The binder, an antibody Fv, covers a loop and the adjoining helix on a putative tautomerase from Pseudomonadota. This surface mixes charged and polar side chains with small glycine and alanine residues.

Target sequence: MPHVIIKLYAGRSEAQKHQIAEAVAQAVMASAGSSEAAVSVSIEDVDPEHWNEKVFEPDIRARAETLYKKPGYEPK

Starting design: VH: QVQLVQSGAEVKKPGASVKVSCKASGYNFLLALMNWMRQAPGQGLEWMGWIYPKSGRKTYADKFQGRVTFTLDTSISTAYMELSRLRSDDTAVYYCARESYDITTGEYDMIWGQGTLVTVSS VL: DVVMTQSPLSLPVTLGQPASISCRSSQSLVTGDGISNLHWYLQKPGQSPQLLIYEASKRYSGVPDRFSGSGSGTDFTLKISRVEAEDVGVYYCMQNFGSHSTFGQGTKLEIK

Structure prediction before any mutation:
Amino acid sequence: MPHVIIKLYAGRSEAQKHQIAEAVAQAVMASAGSSEAAVSVSIEDVDPEHWNEKVFEPDIRARAETLYKKPGYEPK
Amino acid sequence: QVQLVQSGAEVKKPGASVKVSCKASGYNFLLALMNWMRQAPGQGLEWMGWIYPKSGRKTYADKFQGRVTFTLDTSISTAYMELSRLRSDDTAVYYCARESYDITTGEYDMIWGQGTLVTVSS
Amino acid sequence: DVVMTQSPLSLPVTLGQPASISCRSSQSLVTGDGISNLHWYLQKPGQSPQLLIYEASKRYSGVPDRFSGSGSGTDFTLKISRVEAEDVGVYYCMQNFGSHSTFGQGTKLEIK
């Protein structure tokens, strides 16, 4: 039962967010062999001013052991 | 070719409801946002809201909340807009429009239907 | 909701001359990734609106290069370098930042 949480800088259109969610669900189905019914995708908008405190520190730096793909950037 | 074909013109009395259809072709109906707009005679465009066909998620503009309902028949790739408790100032051309981004180029796109004139008069 | 204000509302232009249309939003339309969620449409007489410019400055496929868009944040401009007879109609800016979209009032371009 994969559940994917996507956190993005705020302001993307609803049309684009829906397309992102569908593309991610399809990728999980293809790679993990999950049924469509088993996959869920959420998208959370994050103010860029709070990216480091809400995303980078808690989800990336603090969880390095579970980070299967690293970002190519550093926090400011 | 993306194409949206809307139902024909309607004449209604105040207090009635109208349901405008929008039949889609040339793309996967489930996977693109469907917007509704209207335009009163001699006036500008007004956004009414959107529905995402695969999930049924929808949003209505505040002005229309409580009077407008978006529905779907996915078996015939058709979206519907129903507006209730019609008033004379609801006289307008109503449009559906498919909003998407090209998956390869990222190009934004909005393809409009031909419009449906709804006239509300006593 | 974001208010979109266009000026001028009426724009008489001589054939072959440039035209400029302004659109101002009540809040910034720039995403954190630097994309402006501001788009320009032309509605020719008797037709449905057609996309001209997306994301402030990107020309939609098939749109002549005499059309250009610029601006960021809250101030946006559509320019036509040399107006042709087929350019007559009403121009709208539209924002889709977030969950609600809104249009400007429209600018009617006429040949004088």

All structures and binding effects described here are computed predictions, not measurements. Residues are numbered sequentially along each chain, not by an antibody scheme. Each design is built from and compared with the reference, the best design so far, which is initially the starting design.

The first design carries heavy-chain L31H, in CDR-H1, where leucine rests against target Glu22. Following this mutation, the complex is predicted to be less stable. Histidine only grazes the glutamate, so the polar ring probably supplies less packing than leucine.

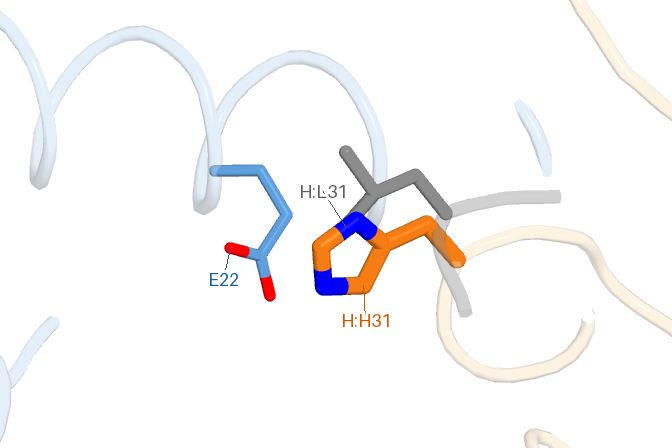
Heavy-chain L31H is shown near target Glu22, with the old side chain in gray, the new one in orange and the target in blue. In every panel, a dashed line is a polar contact in that particular model; the text follows the consensus of the predictions, so the two can differ.

The next design combines heavy-chain Y52I and R57L, in CDR-H2, with Y101F, in CDR-H3. Tyr52 packs against target His18, while Arg57 hydrogen-bonds to that histidine and forms a salt bridge with target Glu14. Tyr101 covers target Ala15 and Gln16 and hydrogen-bonds to target Ser13 and, through its backbone, Gln19. Given these mutations, the binder is expected to bind far worse. Ile52 and Phe101 keep their packing, but Leu57 has no lasting contact, and the polar bonds at the mutated positions disappear. The lost salt bridge may contribute, although no mutation is isolated.

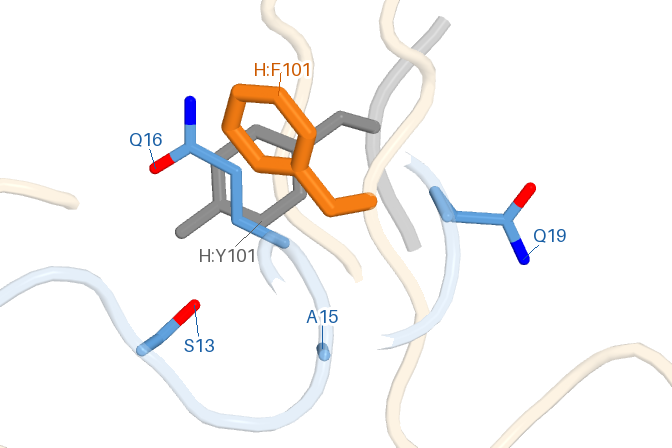
Heavy-chain Y101F is shown with target Ser13, Ala15, Gln16 and Gln19.

Heavy-chain Y52T, at the His18 contact, is then joined by light-chain D33Y and G98N. Asp33, in CDR-L1, forms a salt bridge with target Arg12, and Gly98, in CDR-L3, skims target residues Gly11 to Glu14. This variant is predicted to lose a great deal of affinity. Thr52 no longer holds His18, Tyr33 trades the salt bridge for a hydrogen bond and packs against target Tyr9 and Arg12, and Asn98 makes only marginal contact. Heavy-chain Trp50 and Arg57 also lose interactions with His18, so the cost may be spread across both chains.

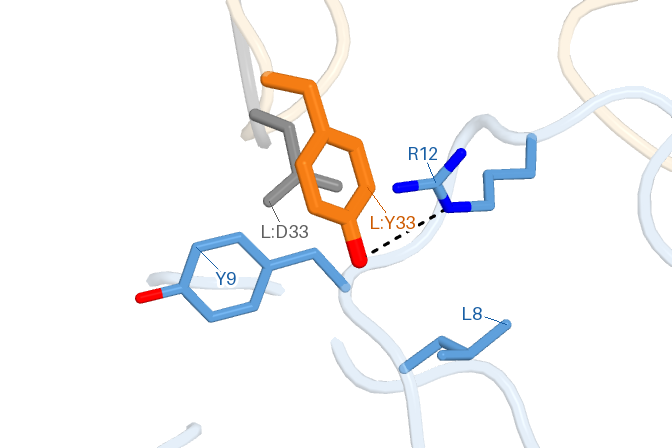
Light-chain D33Y is shown with target Leu8, Tyr9 and Arg12.

Heavy-chain L33Y changes a CDR-H1 leucine that nestles against target Glu14, Ala15 and His18. In summary, the prediction is a large setback. The complex cannot be modelled reliably, so its new contacts are unknown. Tyrosine may simply be too large for the space against the helix.

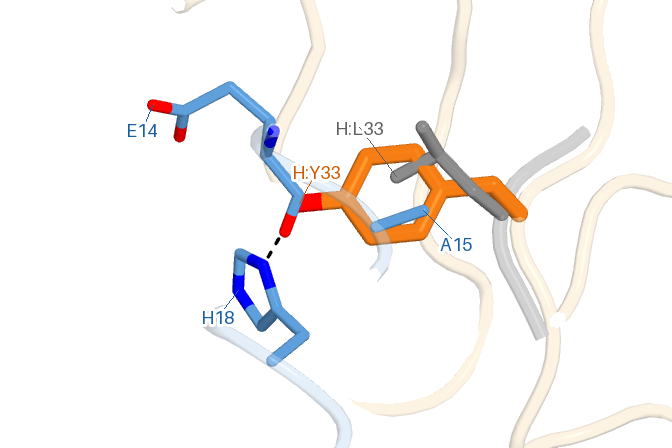
Heavy-chain L33Y is shown with target Glu14, Ala15 and His18.

Heavy-chain E99F replaces a CDR-H3 glutamate that touches target Ala15. Following this mutation, the computed complex is much less stable. No dependable binding arrangement emerges. Plausibly, a rigid aromatic ring cannot fit where the small alanine approaches the binder.

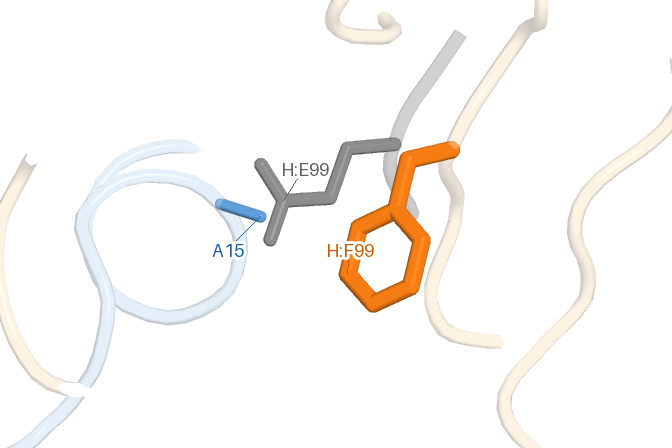
Heavy-chain E99F is shown with target Ala15.

Heavy-chain Y101T alters the tyrosine that reaches target Ser13, Ala15, Gln16 and Gln19. If the binder is given this mutation, it is predicted to bind worse. Threonine merely brushes Gln16 and Gln19, suggesting that it is too short to cover the start of the helix as the ring does.

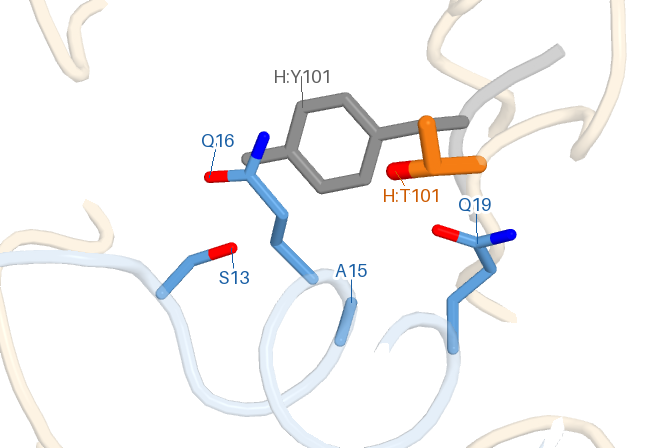
Heavy-chain Y101T is shown with target Ser13, Ala15, Gln16 and Gln19.

Heavy-chain Y52S changes only the tyrosine that lies against target His18. The variant is expected to lose affinity. Serine scarcely reaches the histidine, which also loses its packing with heavy-chain Trp50 and its hydrogen bond with heavy-chain Arg57. New backbone hydrogen bonds from heavy-chain Leu30 and light-chain Gly98 apparently do not compensate. The tyrosine ring may help seat His18 among its other partners.

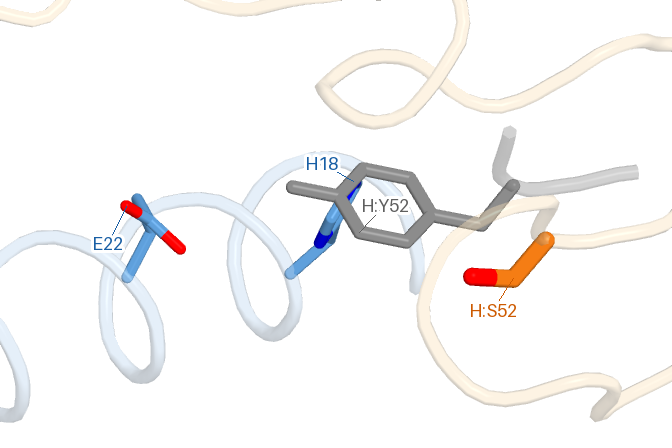
Heavy-chain Y52S is shown with target His18 and Glu22.

Light-chain D33W replaces the aspartate paired with target Arg12. The computed result is a setback. Tryptophan lies against the arginine but offers no opposite charge, and heavy-chain Tyr101 loses its hydrogen bonds. Charge pairing probably suits Arg12 better than aromatic packing, consistent with the design containing D33Y.

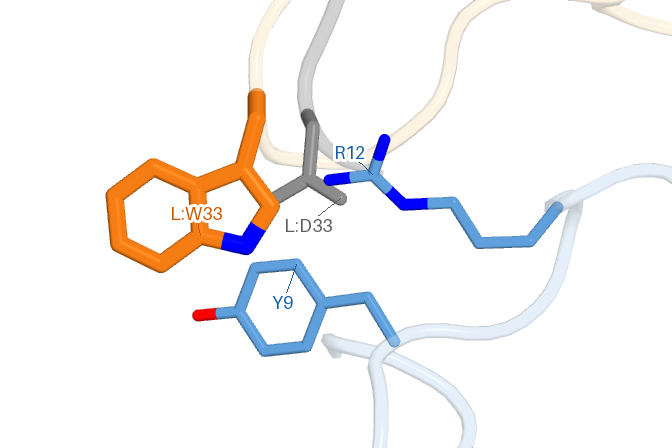
Light-chain D33W is shown with target Tyr9 and Arg12.

Heavy-chain Y101R puts arginine in place of the ring over target Ala15 and Gln16. Following this mutation, the complex is predicted to be far less stable. Its geometry is too uncertain to assign contacts, but a flexible, charged side chain may be a poor substitute for a flat packing surface.

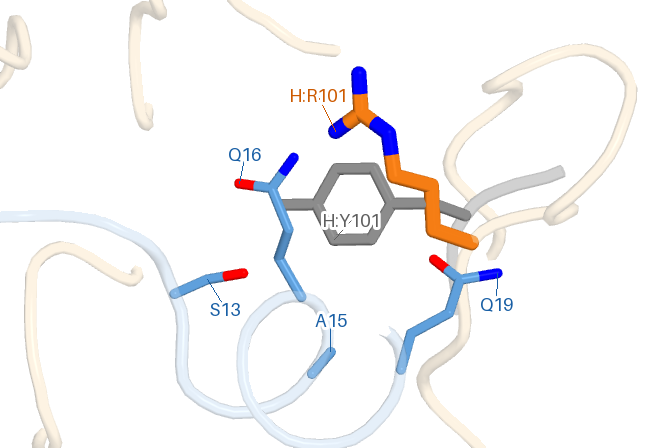
Heavy-chain Y101R is shown with target Ser13, Ala15, Gln16 and Gln19.

Another design changes the same tyrosine through heavy-chain Y101Q and adds light-chain T31N and S99D, at residues touching target Gly11 and Glu14, respectively. With these mutations, the binder is expected to bind worse. Both light-chain contacts persist, whereas Gln101 makes only glancing contact. Loss of the ring is a plausible cause, as with Y101T, though Asp99 may also repel Glu14.

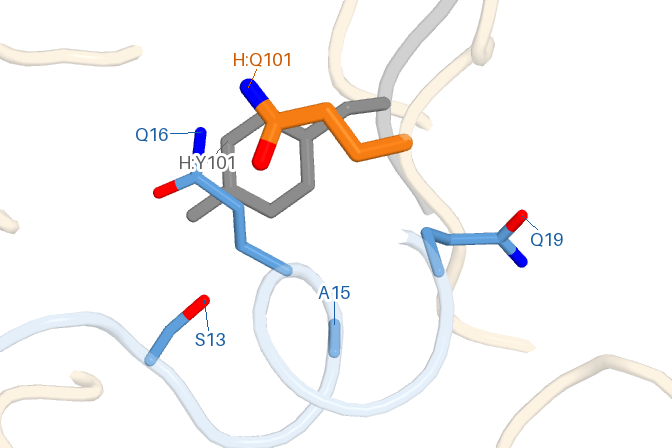
Heavy-chain Y101Q is shown with target Ser13, Ala15, Gln16 and Gln19.

Light-chain G32Q adds a side chain in CDR-L1, where glycine shares a backbone-to-backbone hydrogen bond with target Ala10. The variant is predicted to gain affinity and becomes the reference. Gln32 gives up that bond and packs against target Tyr9. Light-chain Gly98 now bonds to the backbone of target Gly11, and heavy-chain Leu31 and Ile103 engage target Gln19. Meanwhile, heavy-chain Tyr101 loses its hydrogen bonds and light-chain Thr31 leaves Gly11. The new packing may explain the gain, and Tyr101 appears to matter more for its ring than for its hydrogen bonds.

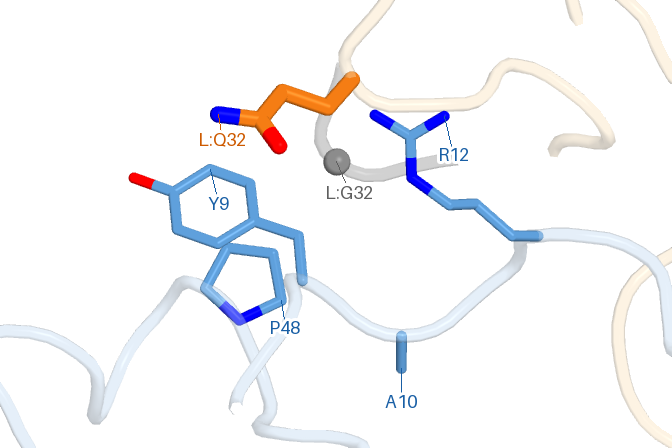
Light-chain G32Q is shown with target Tyr9, Ala10, Arg12 and Pro48.

With G32Q retained, heavy-chain Y52D and R57E are combined with light-chain F97H. The original heavy-chain pair engages target His18 and Glu14, and Phe97 lies over target Gly11. Overall, the prediction is a large setback. The binder cannot be placed with confidence. Acidic side chains near Glu14 would plausibly turn attraction into repulsion, but their effect cannot be separated from that of F97H.

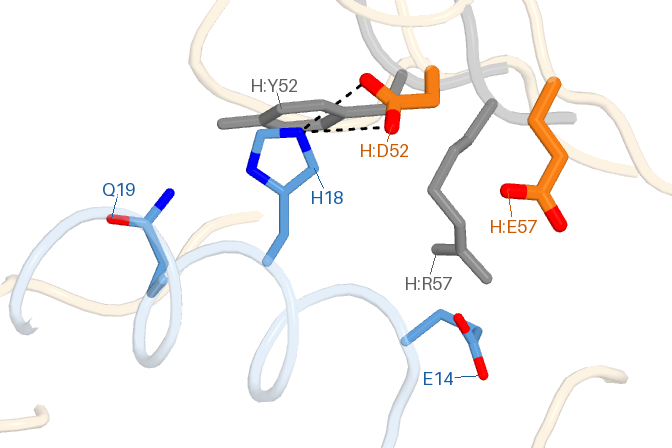
Heavy-chain Y52D and R57E are shown with target Glu14, His18 and Gln19.

The next design carries heavy-chain L31I, W50Y and I103L. Leu31 touches target Glu22 and bonds through its backbone to target Gln19, Trp50 rests against target Glu14 and His18, and Ile103 contacts Gln19. Following these mutations, the modelled complex is more stable, and this design becomes the reference. Tyr50 keeps the aromatic packing and adds hydrogen bonds to Glu14 and His18, while Leu103 reaches target Ile20 as well as Gln19. Ile31 keeps the backbone bond but loses the Glu22 packing. Heavy-chain Arg57 now packs against His18 instead of hydrogen-bonding to it. The tyrosine hydroxyl and the added hydrophobic contact are both plausible contributors, though neither is tested alone.

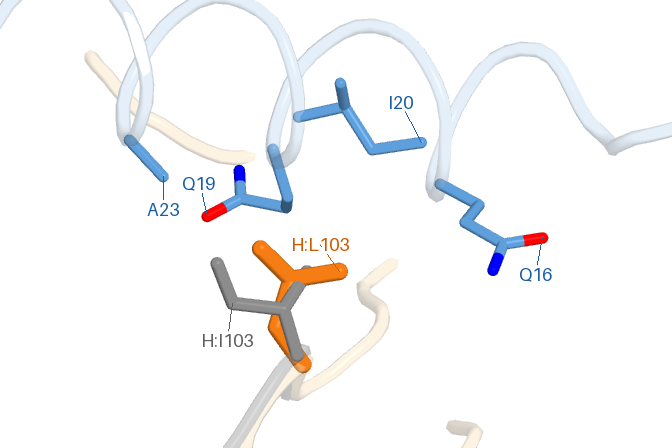
Heavy-chain I103L is shown with target Gln16, Gln19, Ile20 and Ala23.

On this reference, light-chain G98L replaces the glycine whose backbone bonds to that of target Gly11. Given this mutation, the binder is predicted to bind far worse. Leucine loses the bond and finds no stable contact of its own. The close backbone approach probably depends on the small size or flexibility of glycine.

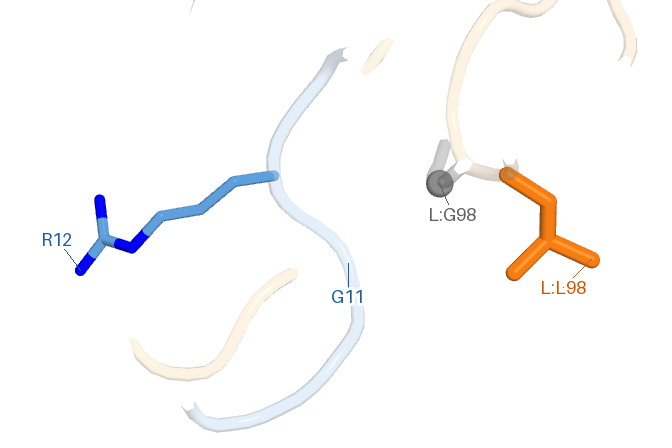
Light-chain G98L is shown with target Gly11 and Arg12.

Heavy-chain I31L and Y101R are combined with light-chain F97I. In the reference, the Ile31 backbone bonds to target Gln19, Tyr101 covers target Ala15 and Gln16, and Phe97 covers target Gly11. The variant is predicted to lose affinity sharply, and no reliable contacts can be assigned. Y101R may account for much of this, given its earlier effect alone, but the other mutations could contribute.

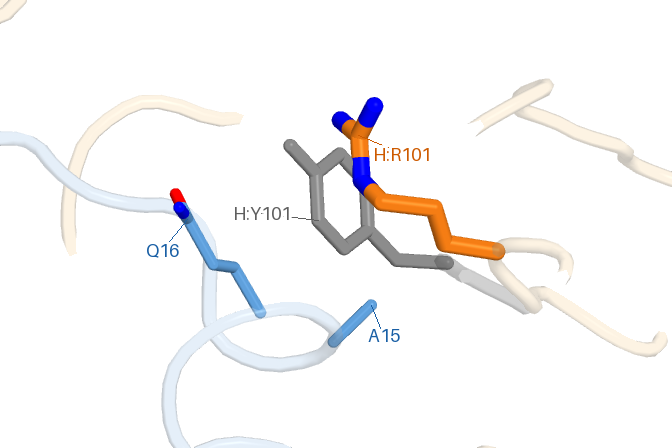
Heavy-chain Y101R is overlaid on the reference pose, with target Ala15 and Gln16.

The best design overall carries light-chain G32Q and heavy-chain L31I, W50Y and I103L. It is predicted to bind better than the starting design, with moderate confidence in the modelled interface.

Final design: VH: QVQLVQSGAEVKKPGASVKVSCKASGYNFLIALMNWMRQAPGQGLEWMGYIYPKSGRKTYADKFQGRVTFTLDTSISTAYMELSRLRSDDTAVYYCARESYDLTTGEYDMIWGQGTLVTVSS VL: DVVMTQSPLSLPVTLGQPASISCRSSQSLVTQDGISNLHWYLQKPGQSPQLLIYEASKRYSGVPDRFSGSGSGTDFTLKISRVEAEDVGVYYCMQNFGSHSTFGQGTKLEIK

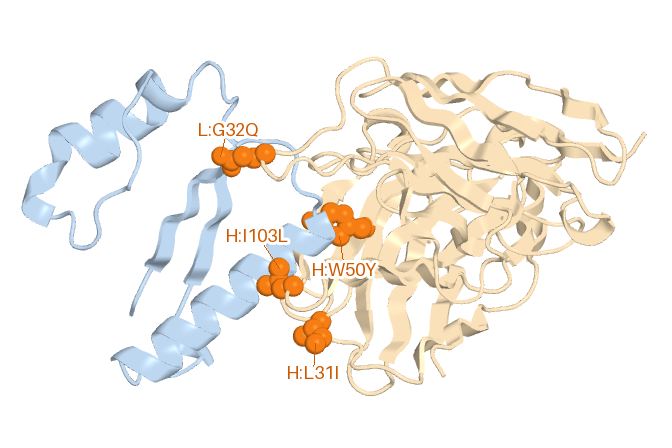
The whole final complex is shown with the target in pale blue, the binder in pale orange and the side chains that differ from the start as orange spheres.

Along the target helix, the predictions favor aromatic rings at heavy-chain positions 50 and 52 around His18, and at 101 over Ala15 and Gln16, with tyrosine at each in the best design. Aliphatic side chains suit heavy-chain positions 31, 33 and 103. The favored designs also keep complementary charges: heavy-chain Arg57 with target Glu14, heavy-chain Lys54 with target Glu22 and Glu36, and light-chain Asp33 with target Arg12. Around the target loop, they place light-chain Gln32 against Tyr9, and light-chain Asn37, Phe97 and Gly98 against Gly11. The predictions disfavor bulky rings at heavy-chain positions 33 and 99, histidine at heavy-chain 31, small or charged replacements for heavy-chain Tyr52 and Tyr101, removal of the salt bridges to target Arg12 and Glu14, and added bulk at light-chain Gly98.